Mutations in a nanobody designed against a DUF7768 domain-containing protein

The target was a DUF7768 domain-containing protein: MHISKFNAEGYPDPTAAEALENIIREEIAKGRKPCVFICSPYAGDIKRNTINAKRYLKFAVNESAIPFAPHLLYPQVLDDSDPVQRRLGLFFGMVWLCKCDELWVFGSNISPGMAAEIDKAKRRHIPIRYFTENCDEVERI

The starting nanobody, numbered sequentially along its chain, was: QLQLVESGGGLVQAGGSMRLSCAASRNINGGLAGWHRQAPGKQRELVAKIRGDDLTYADSVKGRFTISRDNTKNTVYLQMNSLKVEDTAVYYCAALDSDTEESYWGQGTQVTVSS

Predicted complex (target, then binder):
């Protein structure tokens, strides 16, 4: 990772860049952070589900994970009202799930899309962790 | 599997009005639904979509077309006013099955606008 050596005004600030690089080296030395797939509702109440998914991403960052939520990304570039483009976005999400270290499932209402991701993770032996909407870890439901 | 049946198409004179209906065989309430169209020799294009209370229209139909839904009938509508010859196309419904979260195209209905 390359840290900018310039401050907010565009002037060089190598002391700040060196401090940030030292912090990053210390985090790397603590071991590899898991890449986690954020599994949460999308269809239905898109506004609420998007707000919640952002909260779940922030939670995962605070838990020292590298999170990914494709249902926040692909609707920005694919037309989800087109069934073919919708399926393409879902397929991309499944490909990314298979590259993640863990699946993190949020909420008690498991949508059909979430169920498919959970099933995929089980078949691929990807560890699954379950959380409430308030980000409290729970046992499987 | 979700089945979508469009109706209401046909022949209409320019300046006229027409209402398309899309009846769903399964629950589509609250989900994403929309209308696309394909004119001869052209790619299919979005006309209008509805997602909860959010409505989106293609620029070419703004002010002339209105998408709506009747959740008690599992039906999505497209009201088309001030029709132009350029609106001639096959109109396709697409909708998300609220129970399975899978979406499908309807069979399409022809709209022909004559001058």
């Amino acid at each position: 990772m390359h840290i900018s050596k310039f401050n907010a005004e565009g002037y060089p600030d190598p002391t700040a860049a060196e401090a940030l690089e030292n912090i990053i080296r210390e985090e790397i030395a603590k071991g590899r952070k898991p890449c986690v797939f954020i599994c949460s509702p999308y269809a239905g109440d898109i506004k609420r589900n998007t707000i919640n998914a952002k909260r779940y991403l922030k939670f995962a960052v605070n838990e020292s994970a590298i999170p990914f939520a494709p249902h926040l990304l692909y609707p920005q570039v694919l037309d989800d009202s087109d069934p073919v483009q919708r399926r393409l976005g879902l397929f991309f999400g499944m490909v990314w799930l298979c590259k993640c270290d863990e699946l993190w499932v949020f909420g008690s209402n498991i949508s059909p899309g979430m169920a498919a991701e959970i099933d995929k993770a089980k078949r691929r032996h990807i560890p699954i962790r379950y959380f409430t909407e308030n980000c409290d870890e729970v046992e499987r439901i | 599997q979700l089945q979508l049946v469009e109706s209401g198409g046909g022949l209409v004179q320019a300046g006229g009005s027409m209402r398309l209906s899309c009846a769903a065989s399964r629950n589509i309430n609250g989900g994403l639904a929309g209308w696309h169209r394909q004119a001869p020799g052209k790619q299919r294009e979005l006309v209008a979509k509805i997602r909860g209370d959010d409505l989106t229209y293609a620029d070419s139909v703004k002010g002339r077309f209105t998408i709506s839904r009747d959740n008690t009938k599992n039906t999505v509508y497209l009201q088309m006013n001030s029709l132009k010859v350029e609106d001639t196309a096959v109109y396709y419904c697409a909708a998300l099955d609220s129970d399975t979260e899978e979406s499908y195209w309807g069979q399409g209905t022809q709209v022909t606008v004559s001058s």

Every structure and every change in binding described here came from computation, not measurement.

The starting design served as the first reference. In its CDR3, Ser103 lay against target Pro83 and made a hydrogen bond from its backbone to target Arg87. Mutating Ser103 to Trp was predicted to be highly unfavorable for binding. The variant could not be placed reliably on the target, perhaps because the bulky indole had too little room.

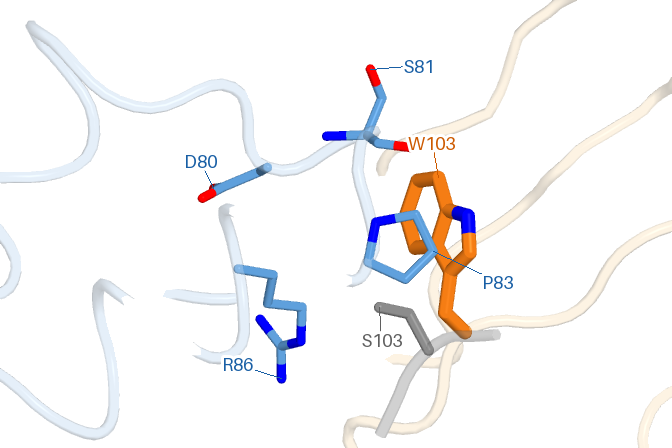
Ser103 to Trp is shown with the old side chain in gray, the new one in orange, and target Asp80, Ser81, Pro83 and Arg86 in blue. In every panel, a dashed line is a polar contact in that particular model; the text counts only contacts that most of the models share.

Ser103 to Asp replaced the same serine beside target Pro83. The prediction was a major setback. No dependable complex emerged, which suggested that even a modestly larger, charged side chain fitted poorly.

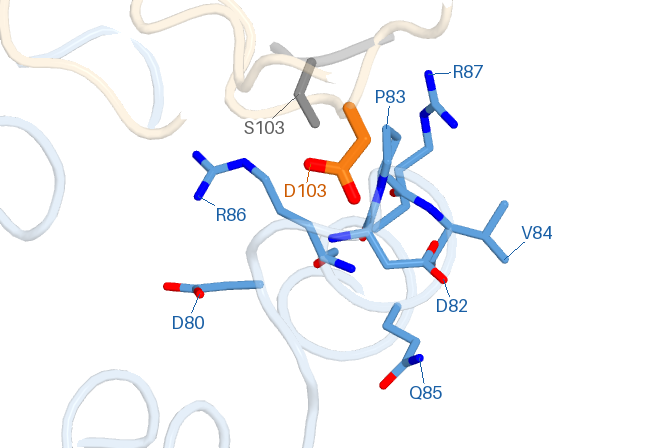
Ser103 to Asp is overlaid on the reference pose near target Pro83, Arg86 and Arg87.

Lys49 to Leu changed a CDR2 residue that formed a salt bridge with target Asp79 and touched target Ser81. This variant was expected to bind much worse. Its placement was uncertain, but a likely cost was the charge pair, which leucine cannot form.

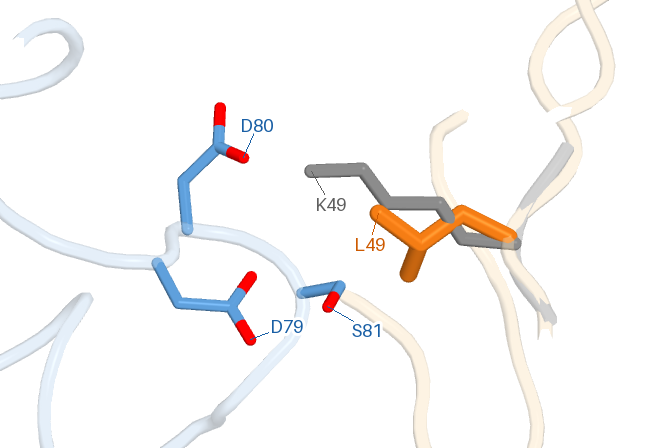
Lys49 to Leu is overlaid on the reference pose near target Asp79, Asp80 and Ser81.

Glu101 in CDR3 touched target Ala43 and Pro112, and hydrogen-bonded to the backbone of target Gly113 and, through its own backbone, to target Arg86. With the mutation Glu101 to Trp, predicted affinity fell steeply. No convincing binding mode remained, and the large ring may have been incompatible with these polar contacts.

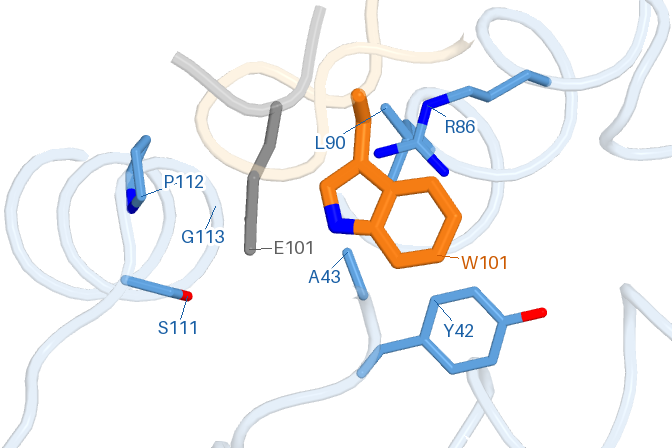
Glu101 to Trp is overlaid on the reference pose near target Arg86, Pro112 and Gly113.

Arg51 to Ser shortened a CDR2 side chain that rested on target Ile46 and formed a salt bridge with target Asp80. The modelled interaction benefited. Serine only grazed Ile46, but binder Leu32, Ala94 and Leu96 gained contacts with target Ile46, Ser81 and Tyr42, respectively, while some other packing was lost. This rearrangement may have outweighed the missing salt bridge. The variant became the reference.

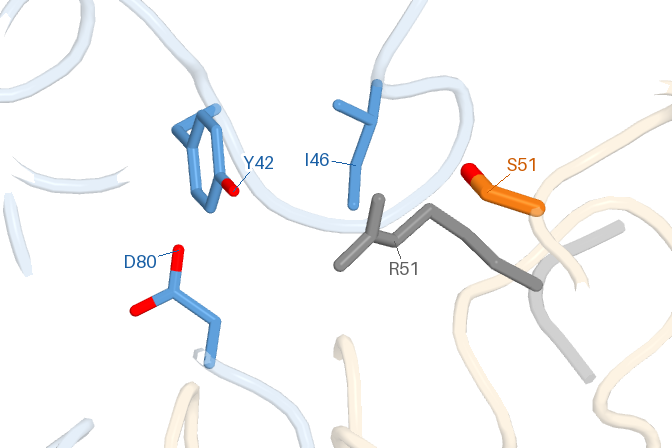
Arg51 to Ser is shown with target Tyr42, Ile46 and Asp80.

Leu96 in CDR3 now nestled against target Tyr42, Ala43 and Arg86. Leu96 to Ser was computed to be unfavorable for binding. Serine kept only a faint contact with Arg86, and the nanobody shifted on the target. New polar contacts elsewhere apparently could not replace leucine's nonpolar packing.

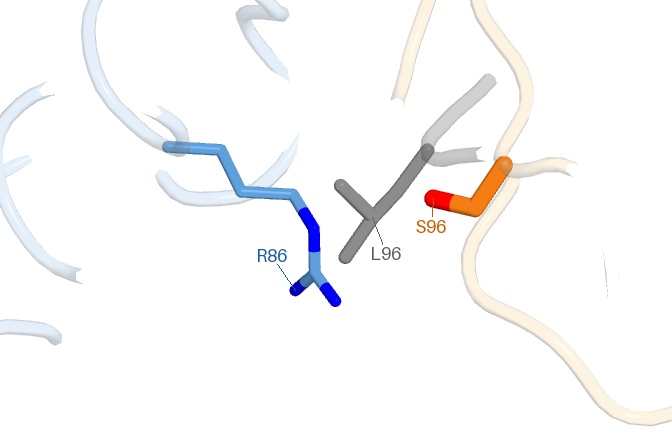
Leu96 to Ser is shown near target Arg86, with the reference overlaid on the new pose.

Ser103 to Asn altered a residue that, in this reference, hydrogen-bonded to the backbone of target Asp80 and touched target Ser81 and Pro83. The result was a large predicted setback, with no trustworthy structure. Since asparagine is neutral and polar, size seemed a likelier problem than charge alone.

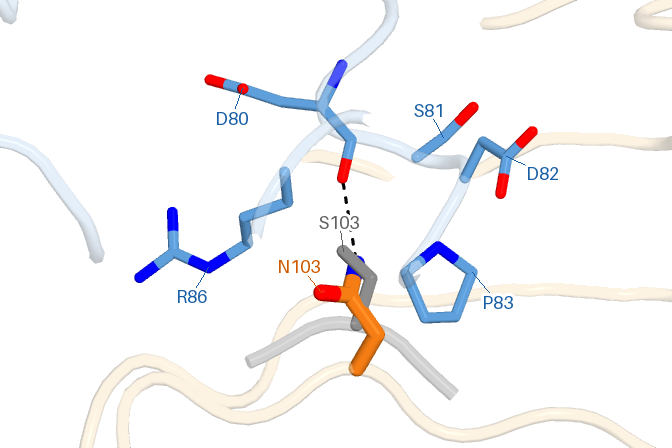
Ser103 to Asn is shown with target Asp80, Ser81 and Pro83.

Glu101 to Gln exchanged acid for amide in a residue hydrogen-bonded to target Arg86, Ser111 and Gly113. The variant was predicted to bind far worse, and its position was unresolved. At this side-chain length, an amide may have been a poor substitute for a carboxylate that accepts hydrogen bonds at both oxygens.

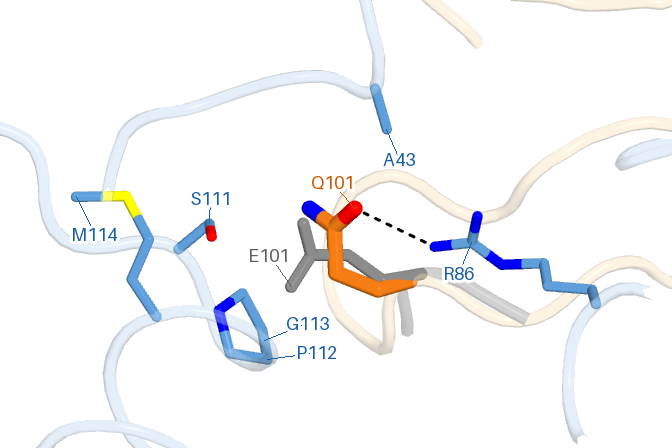
Glu101 to Gln is shown with target Arg86, Ser111 and Gly113.

Ser103 to Asp was tried again, now alongside Ser51, replacing the serine bonded to the backbone of target Asp80. Computed affinity dropped sharply. There was no reliable complex to inspect, though a carboxylate would plausibly be repelled near the target's Asp80 and Asp82.

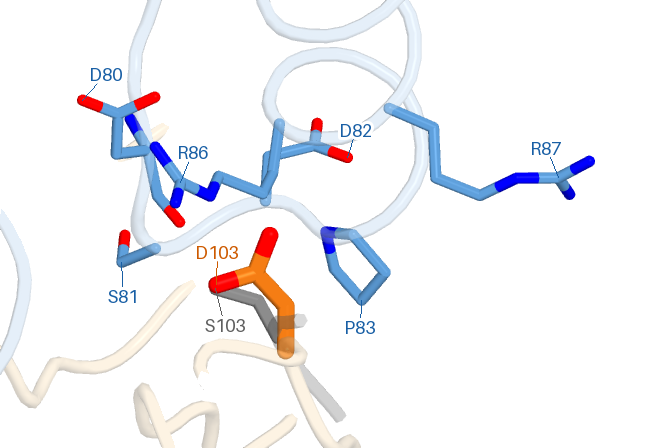
Ser103 to Asp is overlaid on the reference pose near target Asp80, Asp82 and Pro83.

Ser51 to Trp enlarged the residue that only grazed target Ile46. The predicted interaction suffered badly, and no clear binding mode was found. The position had accommodated a long, flexible arginine, so the rigid breadth of tryptophan was a possible cause.

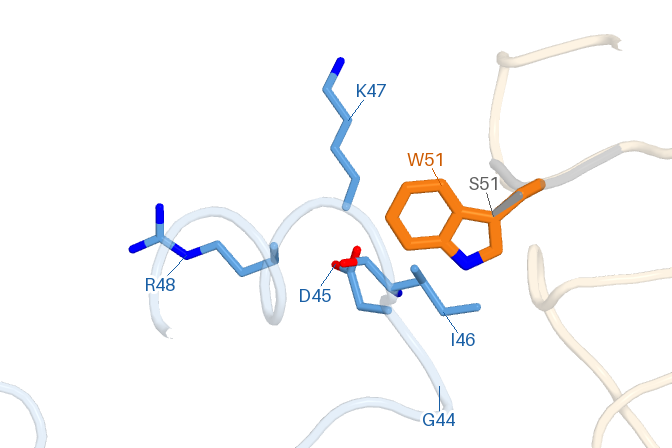
Ser51 to Trp is overlaid on the reference pose near target Asp45, Ile46 and Lys47.

Gly30 to Phe added a ring to CDR1 where glycine brushed target Gly44. The mutation was unfavorable for modelled binding. Phenylalanine found no steady partner, and despite gains elsewhere, binder Leu96 lost target Tyr42 and binder Ser103 lost its bond to target Asp80. The loop may have depended on glycine's flexibility.

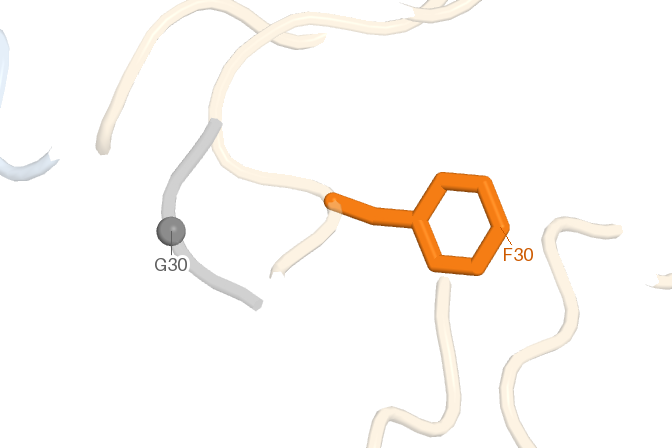
Gly30 to Phe is shown with the reference overlaid on the new pose and no target residue near enough to draw.

Leu32 to Ser changed a CDR1 residue that lay against target Ile46, Asp80 and Ser81. The prediction was an improvement. Serine hydrogen-bonded to Asp80, binder Lys49 gained a salt bridge to that same aspartate, and binder Gly30 made a backbone-to-backbone hydrogen bond with target Ile46. A small hydroxyl probably suited the acidic neighbor and let the loop settle closer. This variant, carrying Ser32 and Ser51, became the reference.

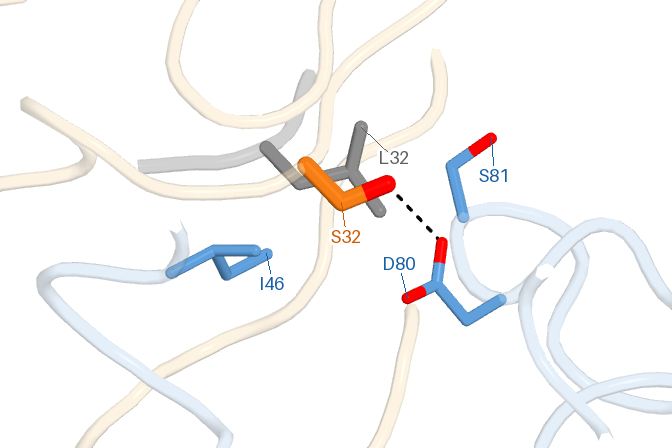
Leu32 to Ser is shown with target Ile46, Asp80 and Ser81.

Ser51 to Ile and Gly52 to Val were made together. The serine had lightly touched target Tyr42 and Ile46, and the glycine target Ile46 and Lys47. The variant was expected to bind much worse. Both new residues packed against Ile46, and valine also against Lys47, but binder Lys49 lost its salt bridges and binder Gly31 its backbone bond to target Gly44. Added bulk seemed to disrupt the polar contacts, although neither mutation could be blamed individually.

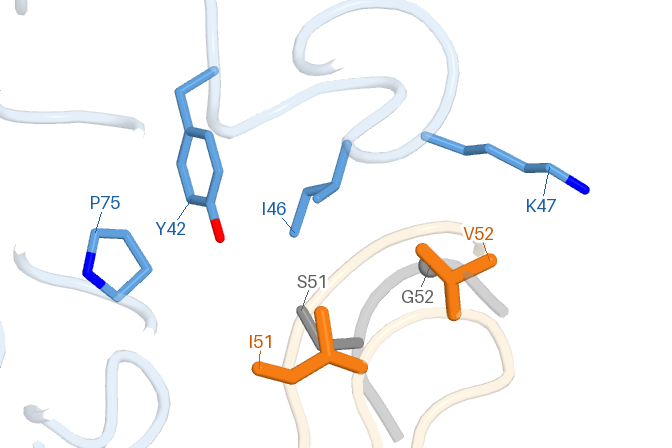
Ser51 to Ile and Gly52 to Val are shown with target Tyr42, Ile46 and Lys47.

Leu96 to Phe was paired with Ser103 to Asp. The leucine had contacted target Tyr42, Ala43 and Arg86, and the serine target Asp80, Ser81, Pro83 and Arg86. Predicted affinity plunged, leaving no credible complex. Asp103 had been damaging alone and might have explained the whole loss, so Phe96 could not be judged.

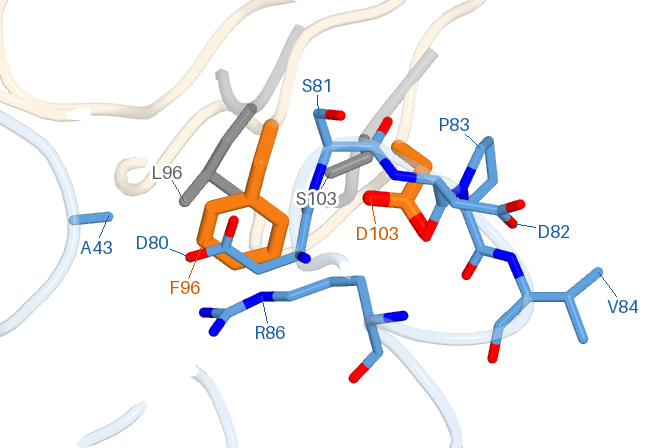
Leu96 to Phe and Ser103 to Asp are overlaid on the reference pose near target Ala43, Pro83 and Arg86.

Asp99 to Glu and Glu101 to Asn were combined in CDR3. Asp99 had scarcely reached target Pro112, whereas Glu101 had touched target Ala43 and Pro112 and hydrogen-bonded to target Arg86, Ser111 and Gly113. The computed interaction benefited. Glu99 remained peripheral, while Asn101 kept the backbone bond to Arg86, added another hydrogen bond to it and rested on Gly113. The shorter amide may have found a geometry unavailable to glutamine, but neither mutation was tested alone. Both were carried into the new reference.

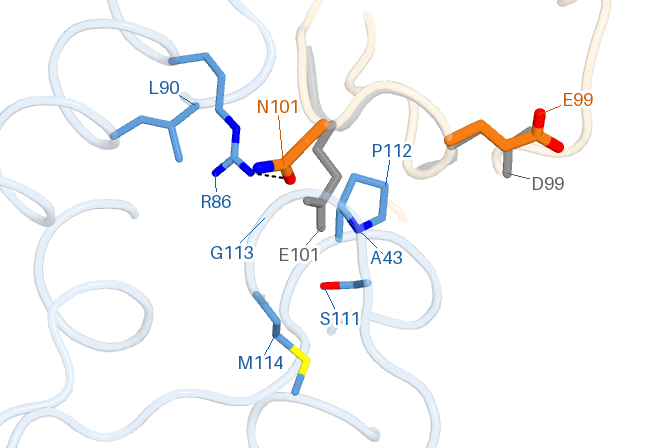
Asp99 to Glu and Glu101 to Asn are shown with target Arg86, Pro112 and Gly113.

Ser51 to Arg restored the starting residue where serine brushed target Tyr42 and Ile46. The mutation was roughly neutral for predicted binding. Arginine hydrogen-bonded to Tyr42 and lay against target Ile46 and Pro75, while binder Lys49 lost its salt bridge to target Asp80. These effects may have cancelled, suggesting that serine's earlier advantage depended on its surroundings. The reference kept Ser51.

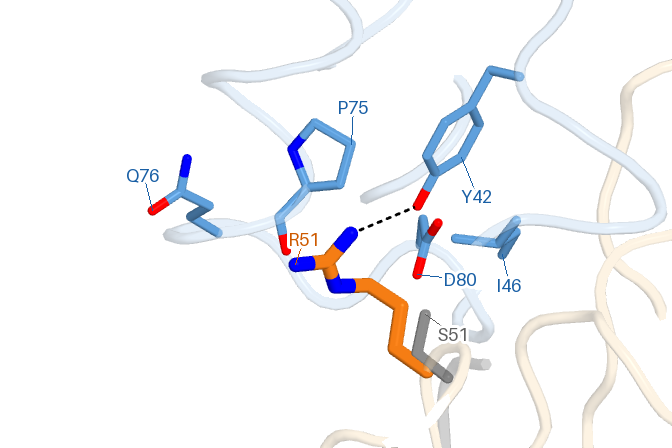
Ser51 to Arg is shown with target Tyr42, Ile46 and Pro75.

Ser32 to Met replaced the residue hydrogen-bonded to target Asp80. The modelled result was a severe setback. Methionine leaned on target Asp80 and Ser81, the nanobody shifted, and its Gly30 and Gly31 lost their backbone bonds to the target. As with leucine, a larger nonpolar side chain seemed to keep CDR1 from seating closely.

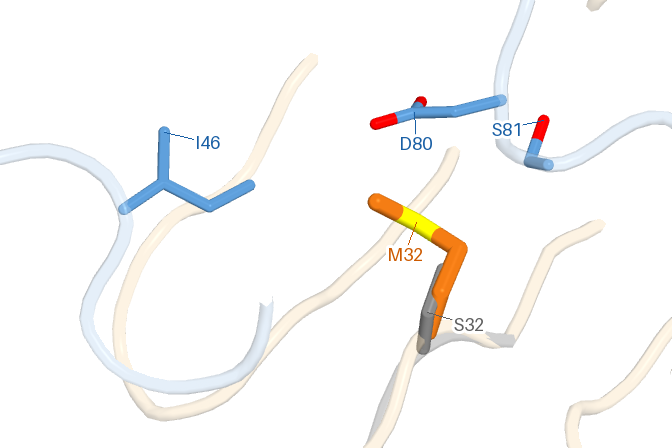
Ser32 to Met is shown near target Ile46, Asp80 and Ser81, with the reference overlaid on the new pose.

Ser103 to Phe changed the serine that bonded to the backbone of target Asp80 and touched target Ser81, Pro83 and Arg86. The variant was predicted to bind far worse. It could not be positioned with confidence, again consistent with a cramped site.

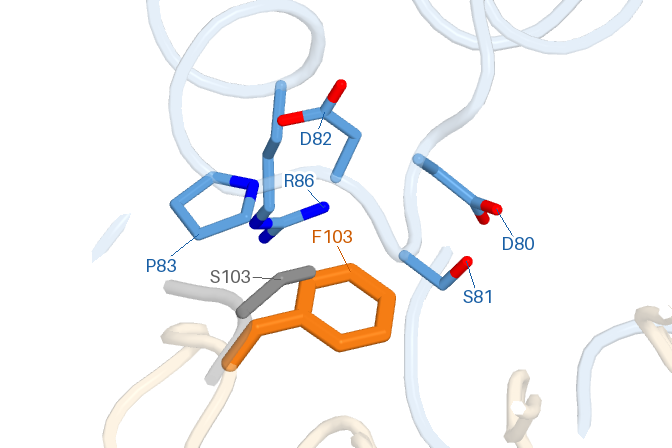
Ser103 to Phe is shown with target Asp80, Ser81, Pro83 and Arg86.

The best design overall combined Leu32 to Ser, Arg51 to Ser, Asp99 to Glu and Glu101 to Asn, and was predicted to bind far better than the start. Its sequence was: QLQLVESGGGLVQAGGSMRLSCAASRNINGGSAGWHRQAPGKQRELVAKISGDDLTYADSVKGRFTISRDNTKNTVYLQMNSLKVEDTAVYYCAALDSETNESYWGQGTQVTVSS

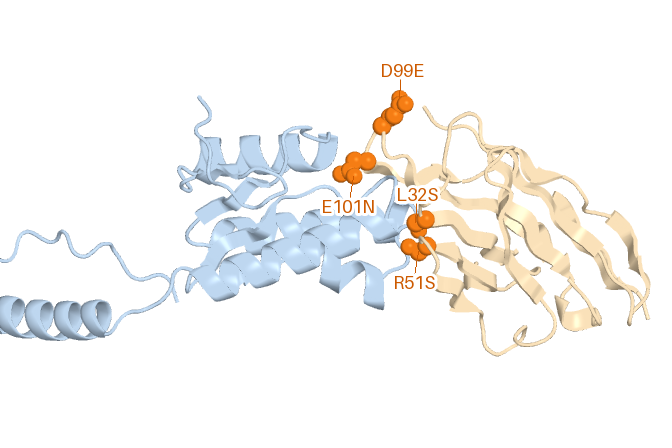
The final complex is shown with the target in pale blue, the binder in pale orange, and side chains that differ from the start as orange spheres.

Taken together, the predictions favored a binder that met the target's acidic loop with polar partners: a positive Lys49 for target Asp79 and Asp80, and small serines at positions 32 and 103 to hydrogen-bond with Asp80. Along the target stretch from Tyr42 to Ile46, they favored nonpolar packing from binder Leu96 and close backbone contact from binder Gly30 and Gly31. Binder position 101 suited a precisely fitting hydrogen-bonding residue near target Arg86 and Gly113, either glutamate or, together with Glu99, asparagine. The confidently modelled final complex also paired binder Asp53 and Glu102 with target Lys47 and Arg87, respectively, although no variant tested those salt bridges.

The predictions disfavored replacing the binder's Lys49 with leucine, shrinking Leu96 to serine, placing glutamine or tryptophan at 101, or enlarging Ser103. They also weighed against hydrophobic bulk at binder positions 30, 32 and 51, where any packing gained appeared to be worth less than the hydrogen bonds and salt bridges nearby.